# Reworking a helical minibinder against head decoration protein

The starting design was an 81-residue minibinder that laid its first and third helices against the target, head decoration protein.

Target sequence: MPVHVEPKNLRDVLLYEAQNGYSRSVMALNVTELGSVVNAAGDLIVPGGTAAEKKAVGVVVAKGTVVDAHAIVLQKGLVFPDGITDVQKAAALADLKAIGVKVR

Starting binder: SELLEEAREHAADFFKDLPGVSASEIERAWNLVEPIIRTLENELKKEAGDSSEDSENRILADLTQSADNLMMAAIKKIQSQ

Co-folded model of the target and the binder:
């Protein structure tokens, strides 16, 4: 019997992006799941890591592509590392807000 | 309303980052645009018929898109004077 799985899609992550691709950047990514909150290395953020590893710089919306400006994303669609605390998540969300990626 | 304020904040932040756009122009533009966005919000809420999170998110996306478009047009008009 097949397992009924609802596939994740872009509407689960990206509520709004600015016109003309302004919100998107091409990025070398080591993760592929839509909604992944990534650091500059293209990895899922590492809350207990170095300052650079902890810093959220974008949200994955397509292959090799993040939103990193003037966008609105849905928190329910974001992917964080297992075991992230509420404080660490809030810090990542603040990083996103600082670059213009608001979280709803 | 909460959705209107969210759309305003997003648009204001976007235009703040653009070169050659002043805070005064953003404020003036929003004063022109806000009644249109408020009317749109009321119509979208009436059409949705509920206040579910999904409905509010869709309304916010529409308001934000309209605010960005109308703010751009208003700022260009203000700057052409």
């Amino acid at each position: 019997m097949p397992v009924h799985v609802e596939p994740k899609n872009l509407r689960d992550v990206l509520l709004y992006e600015a016109q003309n691709g302004y919100s998107r950047s091409v990025m070398a990514l080591n993760v592929t799941e839509l909604g992944s909150v990534v650091n500059a290395a293209g990895d899922l953020i590492v809350p207990g890591g170095t300052a650079a590893e902890k810093k959220a710089v974008g949200v994955v919306v397509a292959k090799g592509t993040v939103v990193d400006a003037h966008a609105i994303v849905l928190q329910k669609g974001l992917v964080f590392p297992d075991g992230i605390t509420d404080v660490q998540k809030a810090a990542a969300l603040a990083d996103l807000k600082a670059i213009g990626v608001k979280v709803r | 309303s909460e959705l209107l304020e969210e759309a305003r904040e997003h648009a204001a932040d976007f235009f703040k980052d653009l070169p050659g756009v002043s805070a005064s122009e953003i404020e003036r533009a929003w004063n022109l645009v806000e009644p249109i966005i408020r009317t749109l919000e009321n119509e979208l809420k009436k059409e949705a018929g509920d206040s579910s999170e999904d409905s509010e998110n869709r309304i916010l996306a529409d308001l934000t898109q309209s605010a960005d478009n109308l703010m751009m047009a208003a700022i260009k008009k203000i700057q052409s004077q």

All structures, and all verdicts on binding, were computed rather than measured.

On binder helix 1, His10 rested against target Tyr16, His70, Ala71 and Ile72, and Phe14 against target Tyr22 and His70. Binder Glu6 and Asp13 formed salt bridges with target Arg104 and Lys102, respectively. On helix 3, Asn57 and Ala61 covered target Leu15, Leu60 met target Ile72 and Arg104, and Thr64, Gln65 and Asp68 gathered around target Tyr16. Binder Glu56 and Asn57 added polar links to target Arg104.

Each variant was made from, and compared with, the best design so far, called the parent.

## 1. Binder Ala61 and Asn69

Swapping alanine 61 to glutamine and asparagine 69 to aspartate left a weaker predicted binder. Gln61 stayed against target Leu15 and hydrogen-bonded to its backbone, while Asp69 kept the hydrogen bond to target Gln19. Binder Asn57 slipped off Leu15, but packing was gained elsewhere, so the contacts did not readily explain the loss.

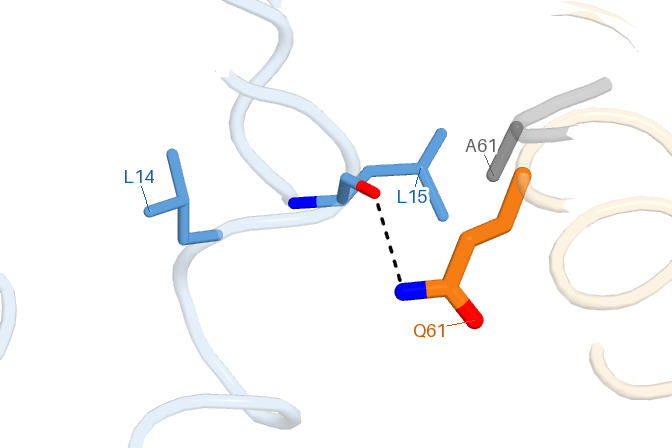
Alanine 61 to glutamine beside target Leu14 and Leu15, with the old side chain gray, the new one orange and target residues blue. Dashes in these pictures mark polar contacts in a single prediction; the text follows the consensus of the predictions, so the two can differ.

## 2. Binder Leu3 and Gln65

According to the prediction, the variant with leucine 3 to aspartate and glutamine 65 to phenylalanine bound worse than the parent. Leu3 had only grazed target Arg104, whereas Gln65 had lain against target Tyr16. The variant could not be placed reliably, so I could not tell whether the new ring ever met that tyrosine.

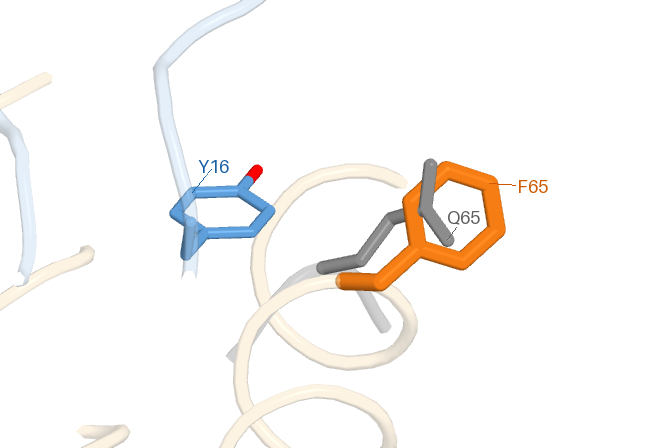
Glutamine 65 to phenylalanine beside target Tyr16.

## 3. Binder Glu9 and Leu60

The variant with glutamate 9 to arginine and leucine 60 to phenylalanine showed poorer predicted binding. No trustworthy complex emerged. A rigid ring may have fitted badly where Leu60 had met target Ile72 and Arg104, or Arg9 may have been repelled by target Lys102, which the glutamate had just brushed.

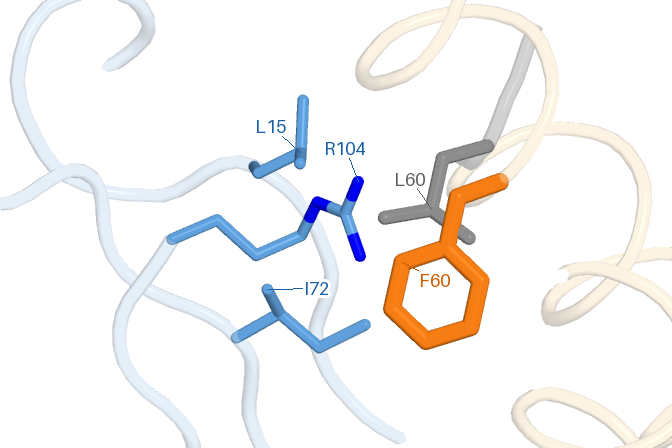
Leucine 60 to phenylalanine among target Leu15, Ile72 and Arg104.

## 4. Binder Asn57 and Thr64

The binder bearing asparagine 57 to methionine and threonine 64 to tryptophan fell far below the parent in the prediction. Its position on the target was uncertain. Methionine could not reproduce Asn57's hydrogen bond to target Arg104, and tryptophan was perhaps too bulky for threonine's place beside target Tyr16.

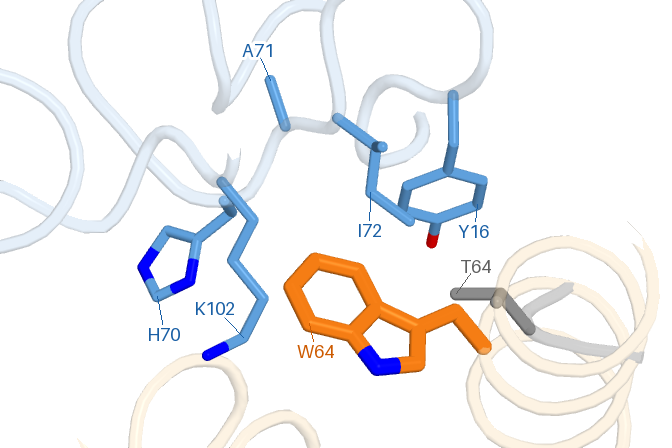
Threonine 64 to tryptophan with target Tyr16, His70, Ala71, Ile72 and Lys102.

## 5. Binder Leu3 and Asp13

For leucine 3 to tyrosine with aspartate 13 to tyrosine, the computed result was a large loss of binding. Removing the aspartate ruled out its salt bridge to target Lys102, but accommodating the large rings could just as well have been the trouble. Without a dependable model of the complex, the cause stayed open.

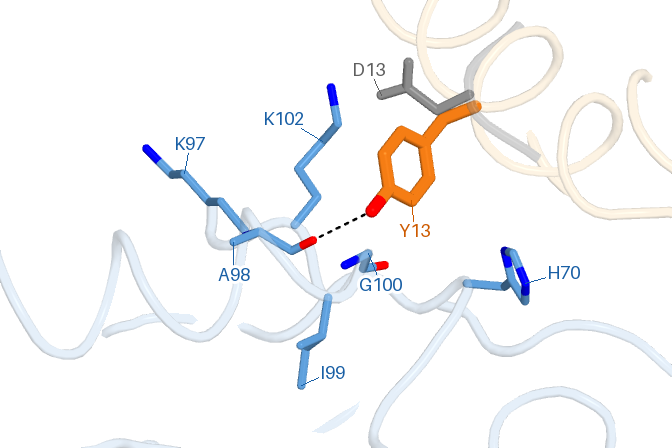
Aspartate 13 to tyrosine near target His70, Lys97, Gly100 and Lys102.

## 6. Binder Phe14 and Ala61

The variant with phenylalanine 14 to asparagine and alanine 61 to isoleucine was predicted to lose a great deal of affinity. It found no well-defined seat. A small amide was probably a poor substitute for the ring against target Tyr22 and His70, though isoleucine might also have crowded target Leu15.

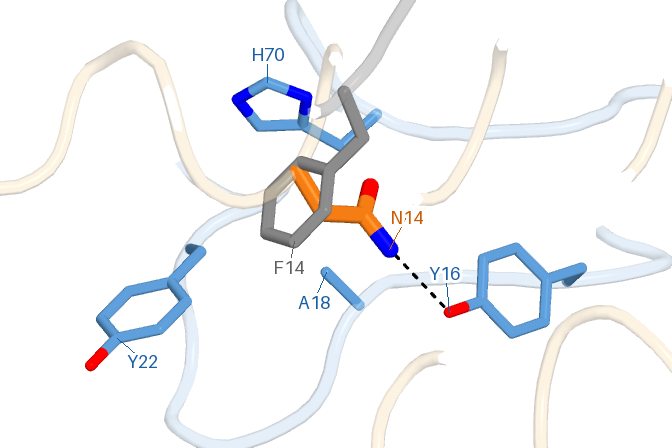
Phenylalanine 14 to asparagine with target Tyr16, Ala18, Tyr22 and His70.

## 7. Binder Asn57 and Leu60

Changing asparagine 57 to isoleucine and leucine 60 to alanine left a much weaker binder in the prediction. The new contacts could not be established, but both original residues had touched target Arg104. I suspect the variant gave up a hydrogen bond there while opening a gap over target Ile72.

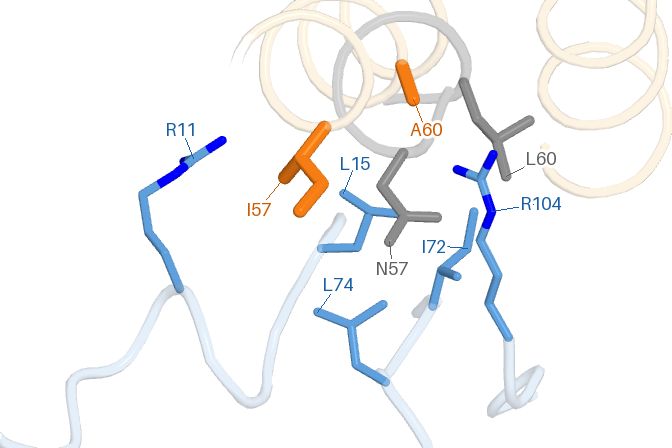
Asparagine 57 to isoleucine and leucine 60 to alanine near target Leu15, Ile72, Leu74 and Arg104.

## 8. Binder Leu60 and Ala61

By the calculation, the variant with leucine 60 to phenylalanine and alanine 61 to methionine bound far worse than the parent. Its placement was unresolved. Enlarging neighboring side chains that faced target Leu15, Ile72 and Arg104 may have held helix 3 away from the surface.

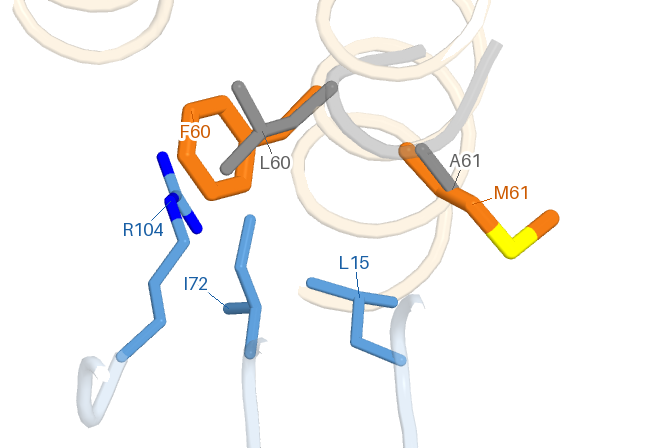
Leucine 60 to phenylalanine and alanine 61 to methionine with target Leu15, Ile72 and Arg104.

## 9. Binder His10 and Lys45

The binder bearing histidine 10 to aspartate and lysine 45 to glutamate was predicted to perform much like the parent, which was retained. Asp10 gave up histidine's packing against target Tyr16, His70, Ala71 and Ile72 and formed a salt bridge with target Lys102, plausibly an even trade. Position 45, on binder helix 2, made no lasting target contact in either form.

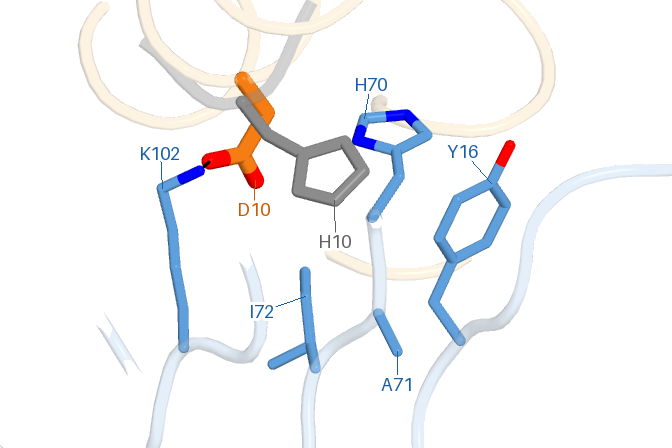
Histidine 10 to aspartate with target Tyr16, His70, Ala71, Ile72 and Lys102.

## 10. Binder Leu3 and Phe14

For leucine 3 to glycine with phenylalanine 14 to leucine, modelled binding came out below the parent's. There was no reliable complex to inspect. Leucine, although hydrophobic, may have covered target Tyr22 and His70 less well than a flat ring, and glycine may have loosened the start of helix 1.

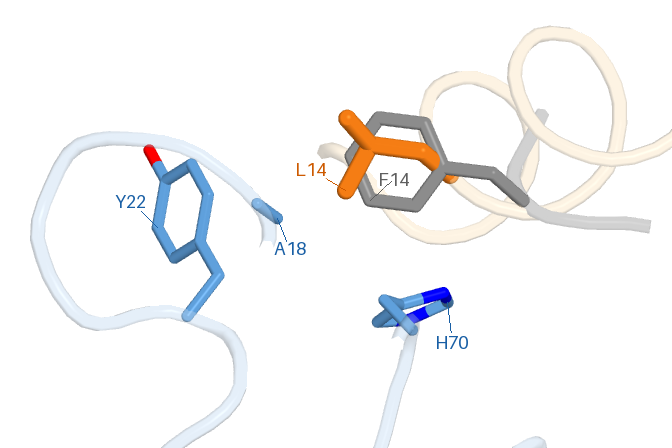
Phenylalanine 14 to leucine beside target Ala18, Tyr22 and His70.

## 11. Binder Glu9 and His10

The variant with glutamate 9 to tryptophan and histidine 10 to valine was expected to keep roughly the parent's affinity, and was not carried forward. Trp9 lay along target Lys97 and Lys102, while Val10 touched target Ile72 and Lys102 but left the rest of histidine's site. The salt bridge to Lys102 passed from binder Asp13 to Glu6. Gains and losses apparently cancelled.

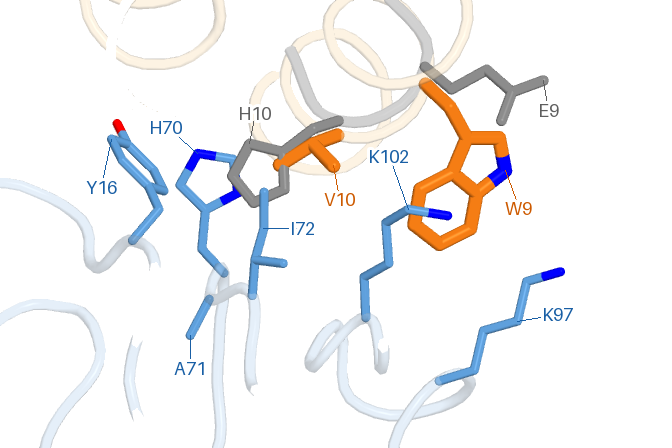
Histidine 10 to valine and glutamate 9 to tryptophan near target Tyr16, His70, Ile72, Lys97 and Lys102.

## 12. Binder Asn57 and Thr64

Swapping asparagine 57 to aspartate and threonine 64 to isoleucine weakened predicted binding. Asp57 kept its contact with target Leu15 and formed a salt bridge to target Arg104, and Ile64 still met target Tyr16. Binder His10 lost touch with target Ile72, but otherwise the contacts offered little explanation. A new charge pair did not guarantee a gain.

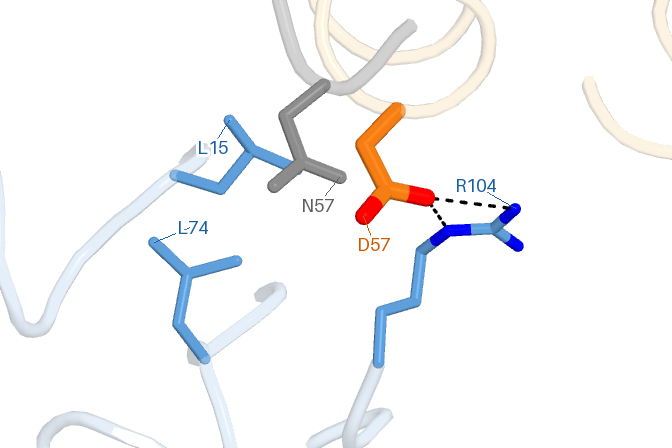
Asparagine 57 to aspartate with target Leu15, Leu74 and Arg104.

## 13. Binder Ala61 and Ser66

According to the prediction, the variant with alanine 61 to valine and serine 66 to alanine bound better than the parent. Val61 reached target Tyr16 as well as Leu15, and binder Asp68 settled against target His70. The gain came despite binder His10 leaving Tyr16 and binder Asp13 losing its bridge to target Lys102.

Position 66 had no persistent target contact, though alanine may have steadied the helix. Either swap could have helped, and both went forward in the new parent.

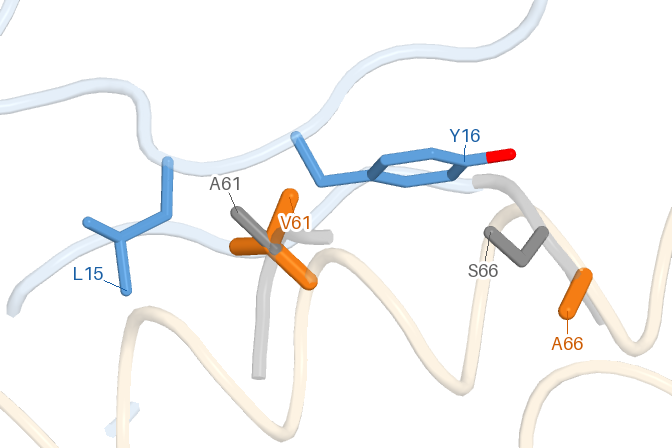
Alanine 61 to valine and serine 66 to alanine with target Leu15 and Tyr16.

## 14. Binder Asn57 and Gln65

The variant with asparagine 57 to leucine and glutamine 65 to methionine showed far poorer computed binding. Leu57 touched target Arg104 without hydrogen-bonding to it and no longer covered target Leu15. Binder Glu56 also lost its bridge to Arg104. Met65 stayed on target Tyr16, but binder Val61 left that ring and Asp68 stopped packing against target His70. Disrupting the polar contacts around Arg104 was a plausible part of the cost.

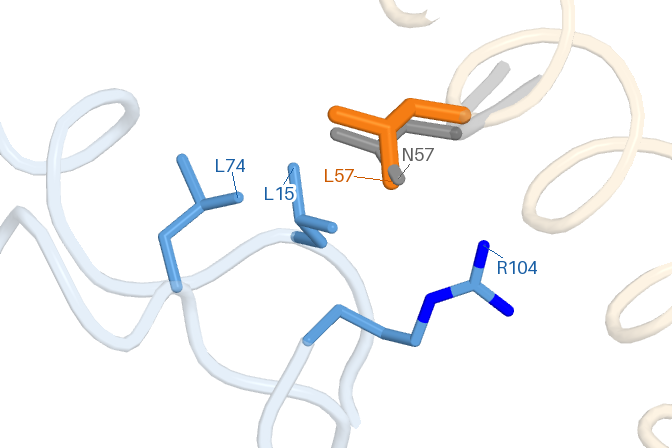
Asparagine 57 to leucine beside target Leu15, Leu74 and Arg104.

## 15. Binder Lys45 and Val61

The binder bearing lysine 45 to leucine and valine 61 to alanine roughly matched the parent in the prediction, and did not replace it. Ala61 touched target Leu15 but not Tyr16, and position 45 remained outside the interface. Undoing the valine at no evident cost suggested that Ala66 had contributed to the earlier gain, unless Leu45 compensated here.

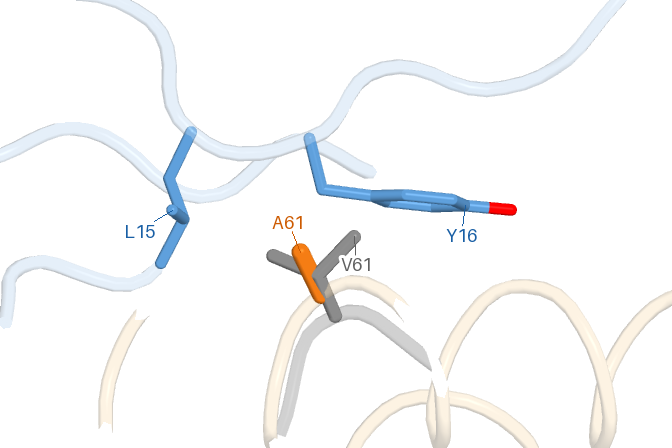
Valine 61 to alanine beside target Leu15 and Tyr16.

## 16. Binder Val61 and Gln65

For valine 61 to phenylalanine with glutamine 65 to leucine, the result was a predicted loss of binding. Both positions kept their target partners, and helix 1 gained contacts, including Asp13's bridge to target Lys102. However, binder Leu60 and Thr64 came away from target Ile72, and His10 lost a hydrogen bond to target His70. The larger ring may have wedged helix 3 outward.

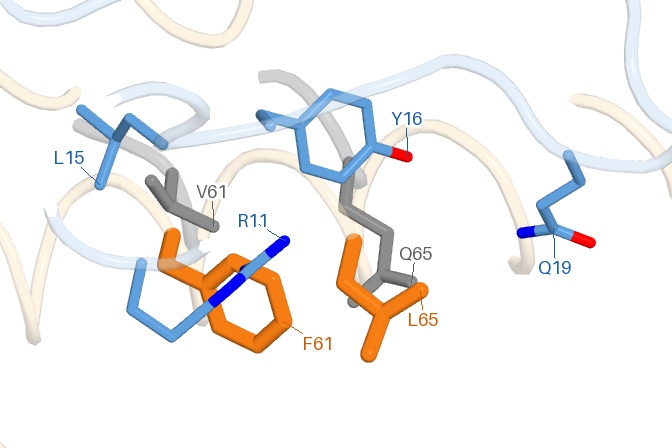
Valine 61 to phenylalanine and glutamine 65 to leucine with target Arg11, Leu15, Tyr16 and Gln19.

## 17. Binder His10 and Ala73

The variant with histidine 10 to phenylalanine and alanine 73 to proline was predicted to gain a great deal of affinity, and both swaps were kept. In the parent, His10 had touched target His70 and Ala71, hydrogen-bonding to the former. Phe10 gave up that bond but spread across target Tyr16, His70, Ala71, Ile72 and Lys102.

A nonpolar ring filling this patch seemed the likelier cause, since position 73 never held a stable target contact. Still, proline can bend or end a helix, and its effect was not tested separately.

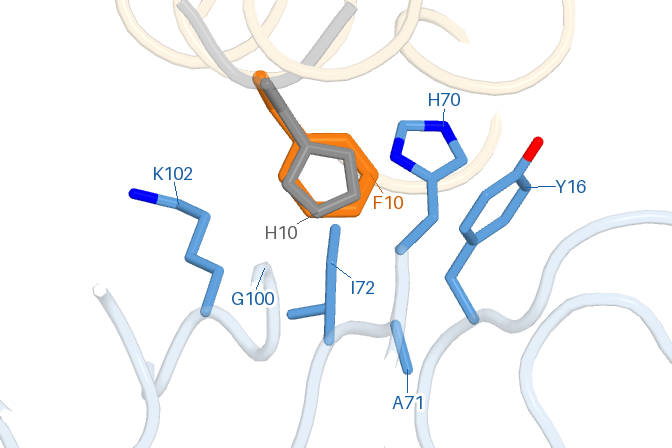
Histidine 10 to phenylalanine among target Tyr16, His70, Ala71, Ile72, Gly100 and Lys102.

## What the target wants from a binder

The best design was variant 17, predicted to bind far better than the start, with a confidently modelled interface. It carried histidine 10 to phenylalanine, alanine 61 to valine, serine 66 to alanine and alanine 73 to proline.

Final binder: SELLEEAREFAADFFKDLPGVSASEIERAWNLVEPIIRTLENELKKEAGDSSEDSENRILVDLTQAADNLMMPAIKKIQSQ

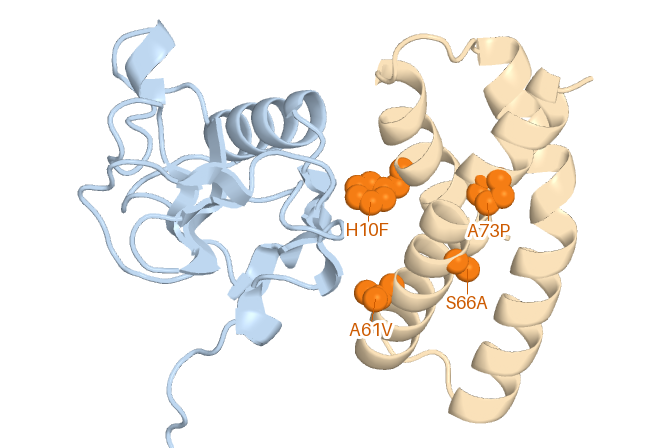
The final complex, with the target pale blue, the binder pale orange and side chains that differ from the start as orange spheres.

Because swaps came in pairs, the preferences at single positions remain inferences. On binder helix 1, the predictions favored aromatic rings: Phe10 across the patch around target Tyr16 and Ile72, and Phe14 against target Tyr22 and His70. Position 10 also tolerated smaller residues that engaged target Lys102, and binder Asp13's bridge to that lysine appeared dispensable.

On helix 3 they favored modest side chains: leucine at 60 against target Ile72, valine or alanine at 61 over target Leu15, and threonine at 64 and glutamine at 65 beside target Tyr16. Around this core, the best model placed polar partners. Binder Asn57 hydrogen-bonded to target Arg104, and Asp68 to target Tyr16 and His70, while binder Glu6, Glu53 and Glu56 met the target's positive charges.

The predictions argued against extra bulk at binder positions 60 and 64, anything larger than valine at 61, shrinking Phe14 or Leu60, and hydrophobic replacements for Gln65. Every variant that altered Leu3 also fared worse, though its slight contact did not explain why. So did every variant that replaced Asn57, where the predictions favored keeping a small, neutral hydrogen-bonding partner for target Arg104.